Mutational analysis of a minibinder against a SnoaL-like domain-containing protein

The starting design is an 81-residue minibinder that lays two helices across a surface formed mostly by loops on its target, a SnoaL-like domain-containing protein.

Target sequence: MKSNEEIVREAYRLAEGDVLDGPGFRALFTENGTFNDVPNGLTFRGDQIPQALTGFAGVFPDVHRELLDVHALGDVVAVELRIQGTHLGGFPTPAGEIPPTGNRIDVPTADLWHLRDGKIERFDCYNAANVLLAQIGAAPDFDSAIAAAAGA

Starting design: MEDLNLTEEQRRYVKKYERVLENAKKVLEKEKDPKKVEKYLERAGEVADEVLKKFARKFPDEKGKRIRERLKEAWEEVKKS

From binder helix 1, V20 and N23 meet target L88, as do Y40, A44 and V47 from helix 2. To one side, binder K16 and K54 form salt bridges with target D18. To the other, binder V27, K39, Y40 and R43 reach the target stretch from P100 to N103.

All structures here, and every verdict on whether binding improves, weakens or holds, are computed rather than measured. Each mutation is made in the best design so far, called the reference, and is compared with it.

1. Y40E replaces a helix 2 tyrosine that lies against target L88 and P100 and hydrogen-bonds to the L88 backbone. Predicted binding goes down sharply. No reliable placement of the binder emerges, so the new contacts are unknown. A plausible cause is the cost of moving a charged carboxylate out of water and next to nonpolar leucine and proline.

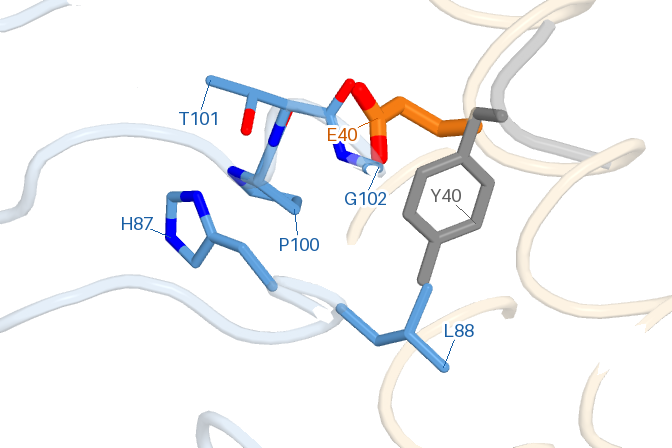
Y40E is shown with the old side chain in gray, the new one in orange, and target residues including L88 and P100 in blue. Here and below, any dashes link polar atoms that lie close in one sampled model; the text follows the consensus of the predictions, so the two can differ.

2. R12G removes a helix 1 side chain that only grazes target D18 and V19. Predicted binding surpasses that of the reference, and R12G is carried forward. The glycine makes little contact, but the interface shifts: binder Y13 and K16 settle against target D18, and binder R19 hydrogen-bonds to the backbone of target A57. The salt bridges to D18 disappear, as does the contact of binder V27 with target P100. Removing a bulky, charged group probably lets helix 1 seat better.

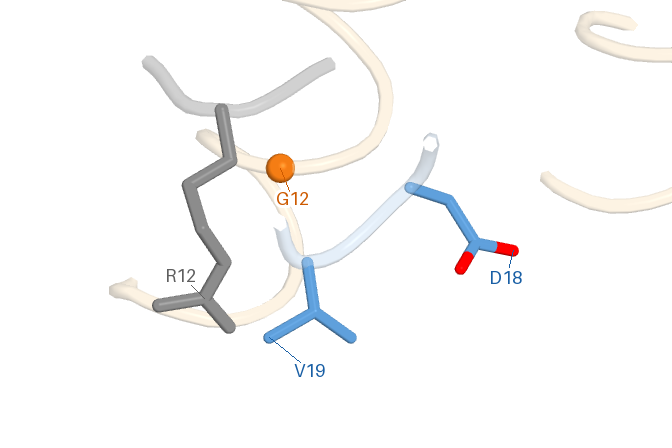
R12G is shown beside target D18 and V19.

3. R19E reverses the charge of a helix 1 arginine that hydrogen-bonds to the backbone of target G17, A57 and P61 and rests against A57 and P61. The mutation makes predicted binding weaker. Glutamate finds no lasting contact, and binder Y13 leaves target D18, although binder K54 regains its salt bridge there. Arginine can donate hydrogen bonds to backbone carbonyls while glutamate cannot, which likely explains the loss.

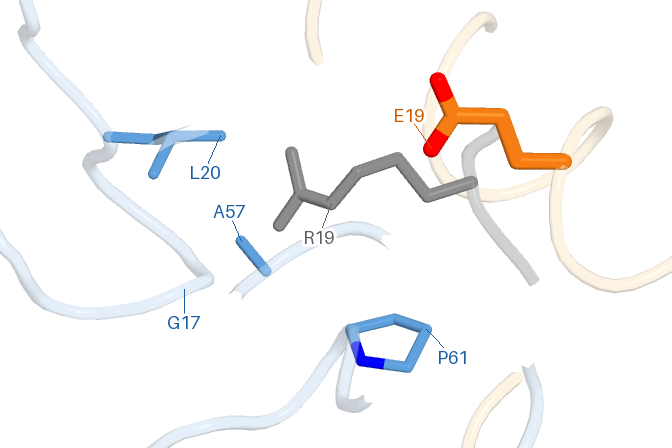
R19E is shown with target G17, L20, A57 and P61.

4. K16L changes a helix 1 lysine that touches target G17, D18, P61 and D62. Computed binding goes up, and the reference now carries both R12G and K16L. Leucine touches the same residues, so the contacts alone do not explain the gain. The lysine has already lost its salt bridge in this background, and leucine may fill the site without the cost of partly burying a charge.

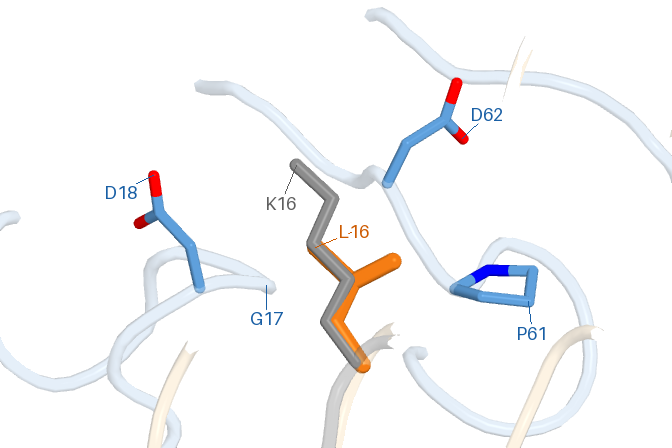
K16L is shown with target G17, D18, P61 and D62.

5. L16E puts an acid in place of the leucine lying against target G17, D18, P61 and D62. Modelled binding by this variant trails that of the reference. Glutamate keeps those neighbors and adds a hydrogen bond to the D18 backbone, but it also brings its negative charge close to that of D18. Repulsion probably outweighs the new bond.

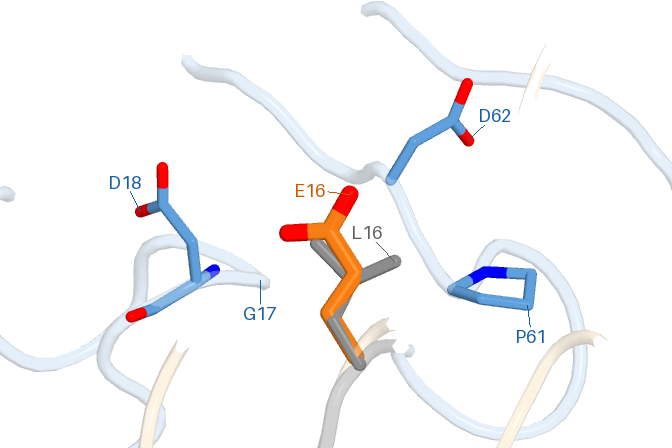
L16E is shown among target G17, D18, P61 and D62.

6. V47R replaces a helix 2 valine that sits against target D62, T86 and L88. It makes predicted binding much weaker. Arginine keeps contact with T86 and L88 and forms a salt bridge with D62, but it approaches the positive charge of target R104. Binder R43 gains a hydrogen bond to target N103, while binder A44 loses touch with L88. Repulsion and extra bulk seem to cost more than the new polar contacts return.

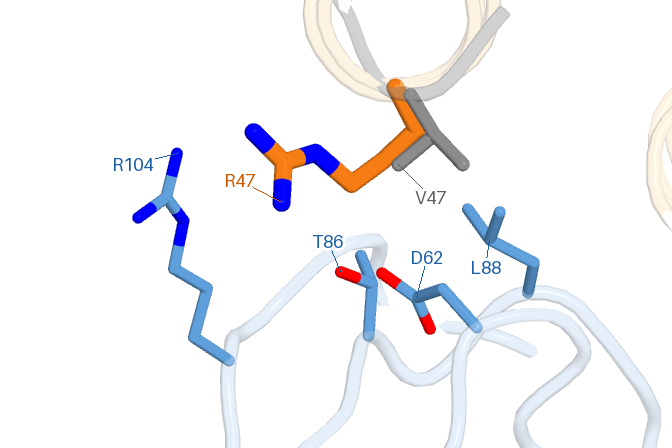
V47R is shown with target D62, T86, L88 and R104.

7. G12R restores the original arginine where glycine just brushes target G17, D18 and V19. Binding is predicted to go down. The arginine leans on V19 but lies near the like charge of target R13, and binder L16 loses contact with target D62. This agrees with design 2 and suggests that a long, positive side chain here hinders the seating of helix 1, whether position 16 holds lysine or leucine.

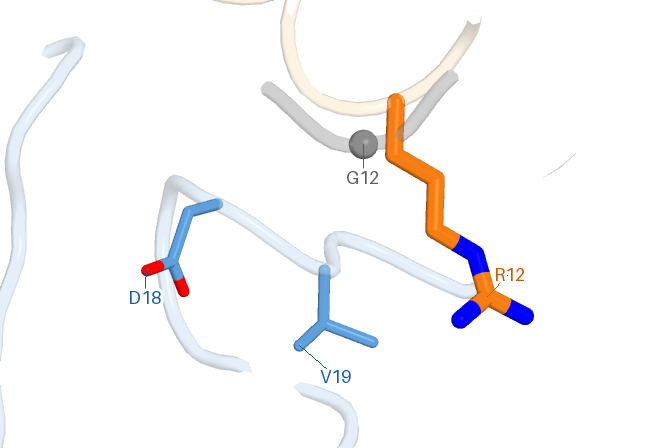
G12R is shown beside target D18 and V19.

8. Y17F removes the hydroxyl from a helix 1 tyrosine that has no persistent contact with the target. Computed binding resembles that of the reference, so the mutation is not kept. Phenylalanine does not engage the target either, and the hydroxyl appears to matter little to the interface.

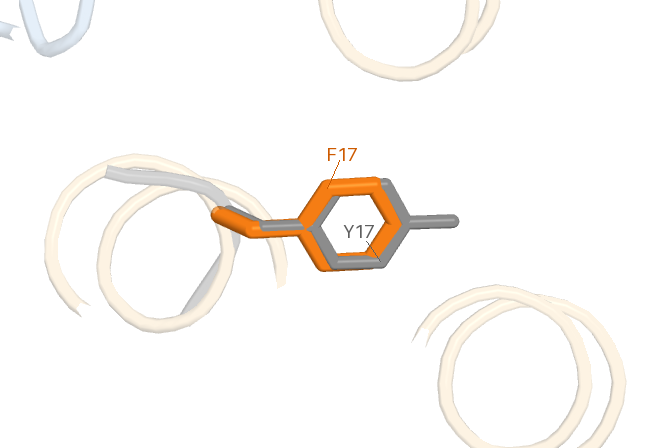
Y17F is shown with no target residue near enough to be drawn.

9. R43K shortens a positive helix 2 side chain that touches target G102 and hydrogen-bonds to its backbone. The mutation makes predicted binding no different, and the reference stands. Lysine still touches G102 but lacks the hydrogen bond. That bond probably contributes little, perhaps because water can take its place.

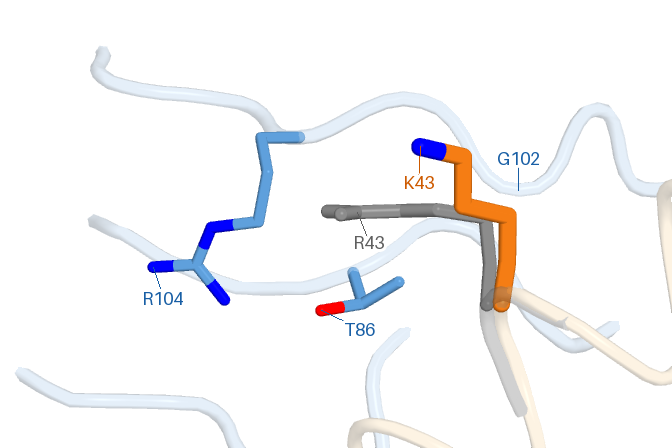
R43K is shown with target T86, G102 and R104.

10. Y40V substitutes a small, branched side chain for the tyrosine that contacts target L88 and P100 and bonds to the L88 backbone. Predicted binding stays put, and tyrosine is retained. Valine gives up L88 and lies against target P100 and T101. Read alongside Y40E, which was made in the starting design, this suggests that the site can spare the ring and its hydrogen bond but prefers a nonpolar group to an acid.

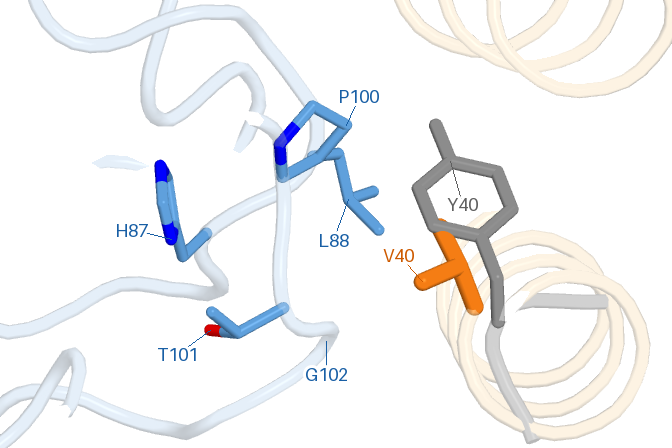
Y40V is shown with target residues including L88, P100 and T101.

11. N23P replaces a helix 1 asparagine that hydrogen-bonds to the backbone of target G58 and L88 and touches target L88 and G89. Modelled binding falls far behind that of the reference. Proline still touches L88 and G89 but makes neither bond, and binder L16 slips away from target D62. Proline also lacks the backbone NH that a regular helix needs, so lost bonds and a distorted helix may both contribute. This design cannot separate them.

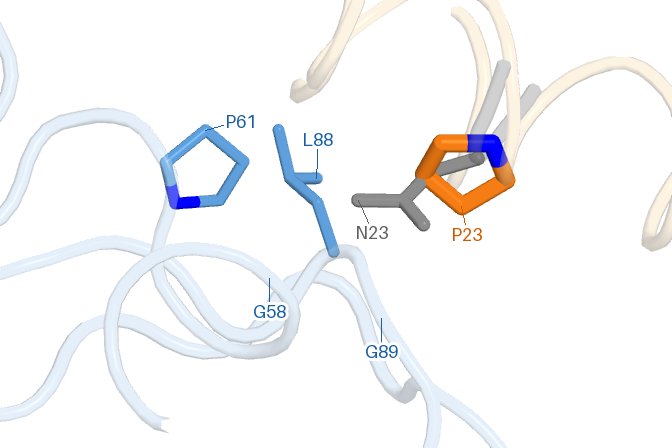
N23P is shown with target G58, P61, L88 and G89.

12. A44S adds a hydroxyl to a helix 2 alanine that rests on target L88. It makes no appreciable difference to computed binding and is not adopted. Serine only skims L88, which suggests that the alanine contact is a minor part of the packing around that leucine.

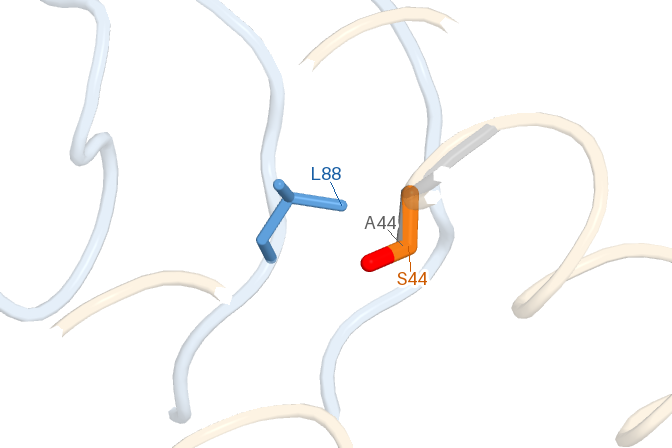
A44S is shown next to target L88.

13. L16R introduces a long, positive side chain where leucine meets target G17, D18, P61 and D62. Predicted binding drops steeply. Arginine touches D18 and D62, forms a salt bridge with D18 and hydrogen-bonds to the P61 backbone, but it no longer fits against G17 and P61. Despite the acids nearby, close nonpolar packing seems to be worth more here than charge pairing.

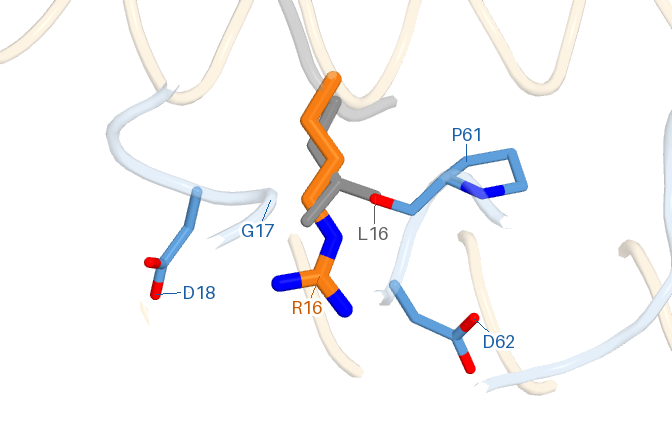
L16R is shown with target G17, D18, P61 and D62.

14. L16F exchanges the same leucine, in contact with target G17, D18, P61 and D62, for an aromatic residue. Computed binding by this variant trails the reference by a wide margin. Phenylalanine has the same partners, so the contacts offer no explanation. Its larger, rigid ring may fit poorly between the target loops, implying that shape matters as well as hydrophobicity.

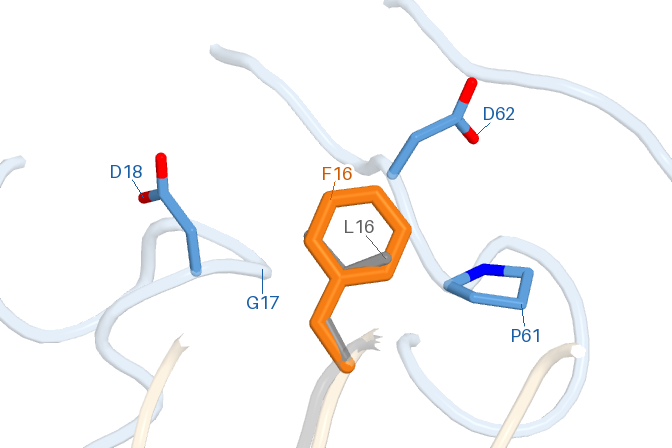
L16F is shown among target G17, D18, P61 and D62.

15. E8K reverses the charge of a helix 1 glutamate that sits near target D21, which is also negative. The mutation leaves predicted binding about the same, and the reference is unchanged. Lysine does turn the like-charge pairing into a salt bridge with D21. The pair probably lies at the rim of the interface, where water screens both attraction and repulsion.

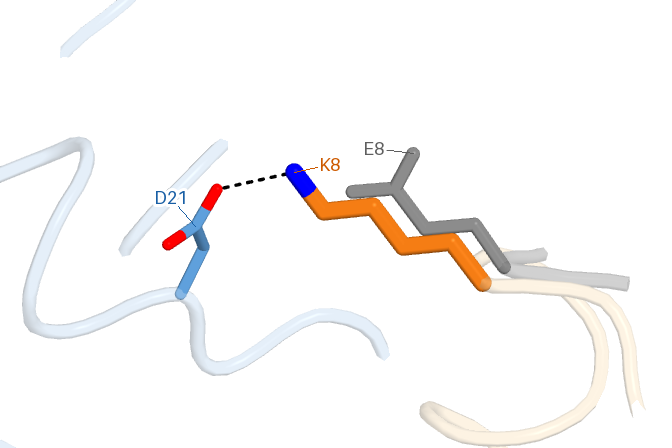
E8K is shown beside target D21.

16. R43V puts a short, nonpolar residue in place of the arginine that contacts target G102 and bonds to its backbone. Modelled binding holds steady, and arginine stays. Valine touches G102 without the hydrogen bond, and binder A44 loses contact with target L88. Together with R43K, this suggests that neither the bond nor the positive charge is needed here.

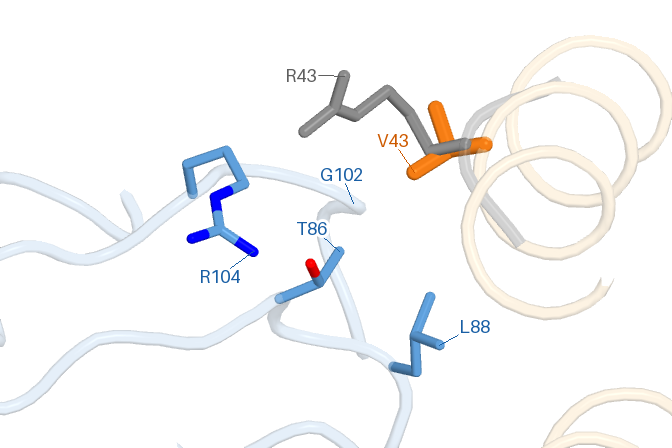
R43V is shown with target T86, L88, G102 and R104.

17. K39Q neutralizes a helix 2 lysine that hydrogen-bonds to target N103. Predicted binding is similar to that of the reference, which keeps its lysine. Glutamine makes no stable contact with the target. The lost bond is probably of little value, as is common for flexible side chains exposed to water.

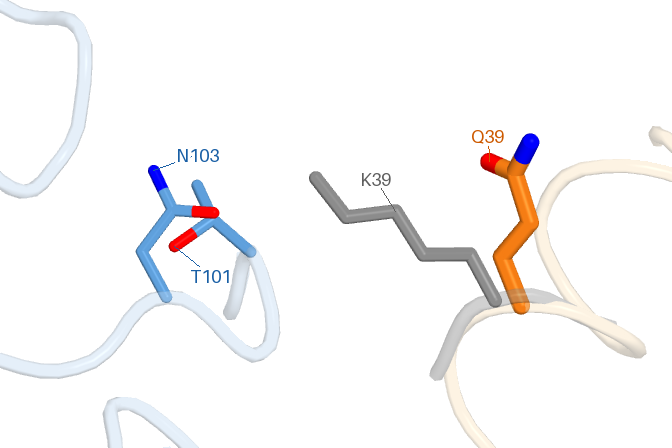
K39Q is shown with target T101 and N103.

18. R19W places a large aromatic group where arginine bonds to the backbone of target G17, A57 and P61. It makes computed binding weaker. Tryptophan spreads over target L20, T54, A57, G58 and P61 but forms none of those bonds. Binder V20 also loses target P61, and binder A44 loses target L88. As with R19E, the likely lesson is that the backbone bonds matter, and broader contact does not make up for them.

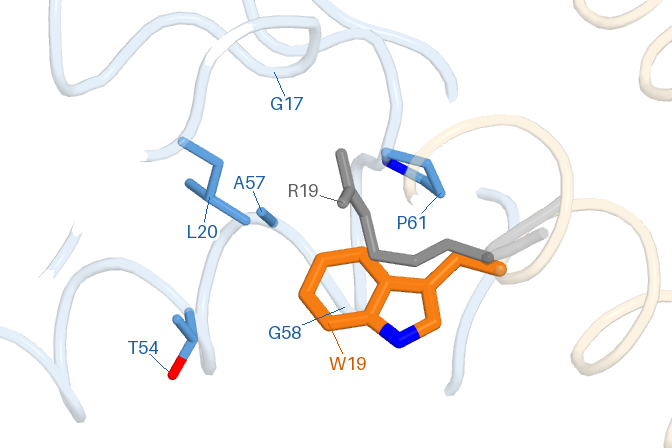
R19W is shown with target G17, L20, T54, A57, G58 and P61.

19. E8N swaps the glutamate near target D21 for a neutral amide. Predicted binding stays level, and the mutation is not kept. Asparagine removes the like-charge pairing and forms no lasting contact. Negative, positive and neutral residues all fare alike here, so this position appears to contribute little.

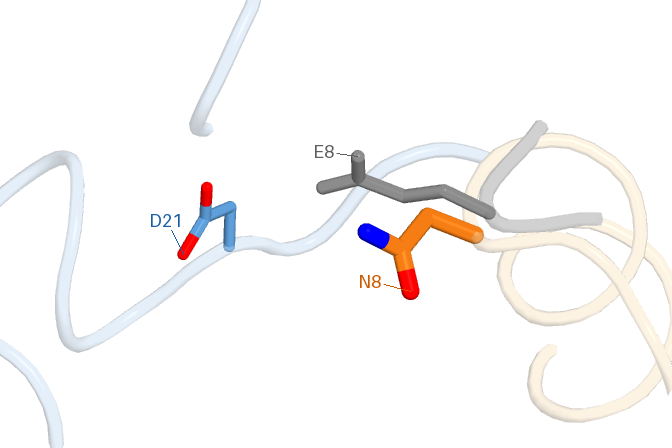
E8N is shown beside target D21.

The best design overall is design 4, which carries R12G and K16L. It is predicted to bind far better than the starting design, and its interface is modelled with confidence.

Final design: MEDLNLTEEQRGYVKLYERVLENAKKVLEKEKDPKKVEKYLERAGEVADEVLKKFARKFPDEKGKRIRERLKEAWEEVKKS

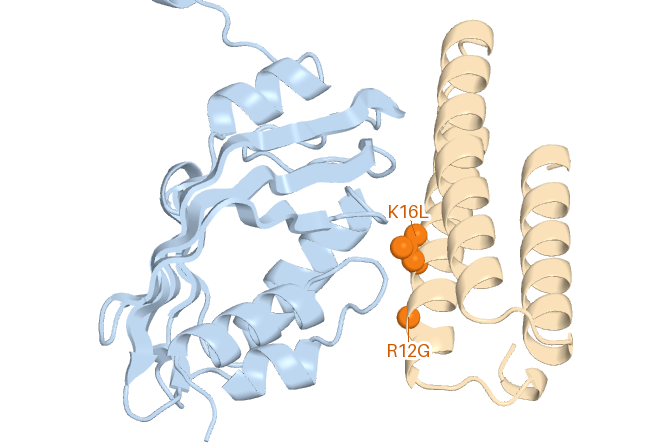
The final complex is shown with the target in pale blue, the binder in pale orange, and side chains that differ from the start as orange spheres.

Against this target, the predictions favor a binder whose helix 1 fits closely against the loops bearing target G17, D18, P61 and D62. Binder position 12 does better with glycine than with arginine. Position 16 favors a medium-sized aliphatic side chain, with leucine ahead of lysine and glutamate and far ahead of arginine and phenylalanine. Position 19 favors arginine, which bonds to the target backbone, over glutamate or tryptophan. Asparagine makes similar bonds at position 23, although only proline was compared with it.

Around target L88, the predictions favor keeping charge out of the nonpolar contacts: tyrosine or valine rather than glutamate at binder position 40, and valine rather than arginine at 47. Binder V20 also sits in this patch but is untested. Binder positions 8, 17, 39, 43 and 44 tolerate the substitutions tried. The changes to avoid are extra bulk at 16, proline at 23, and like charges brought near target R13, D18 or R104. A new salt bridge is not enough reason to keep a mutation, since none of those formed at binder positions 8, 16 and 47 comes with better predicted binding.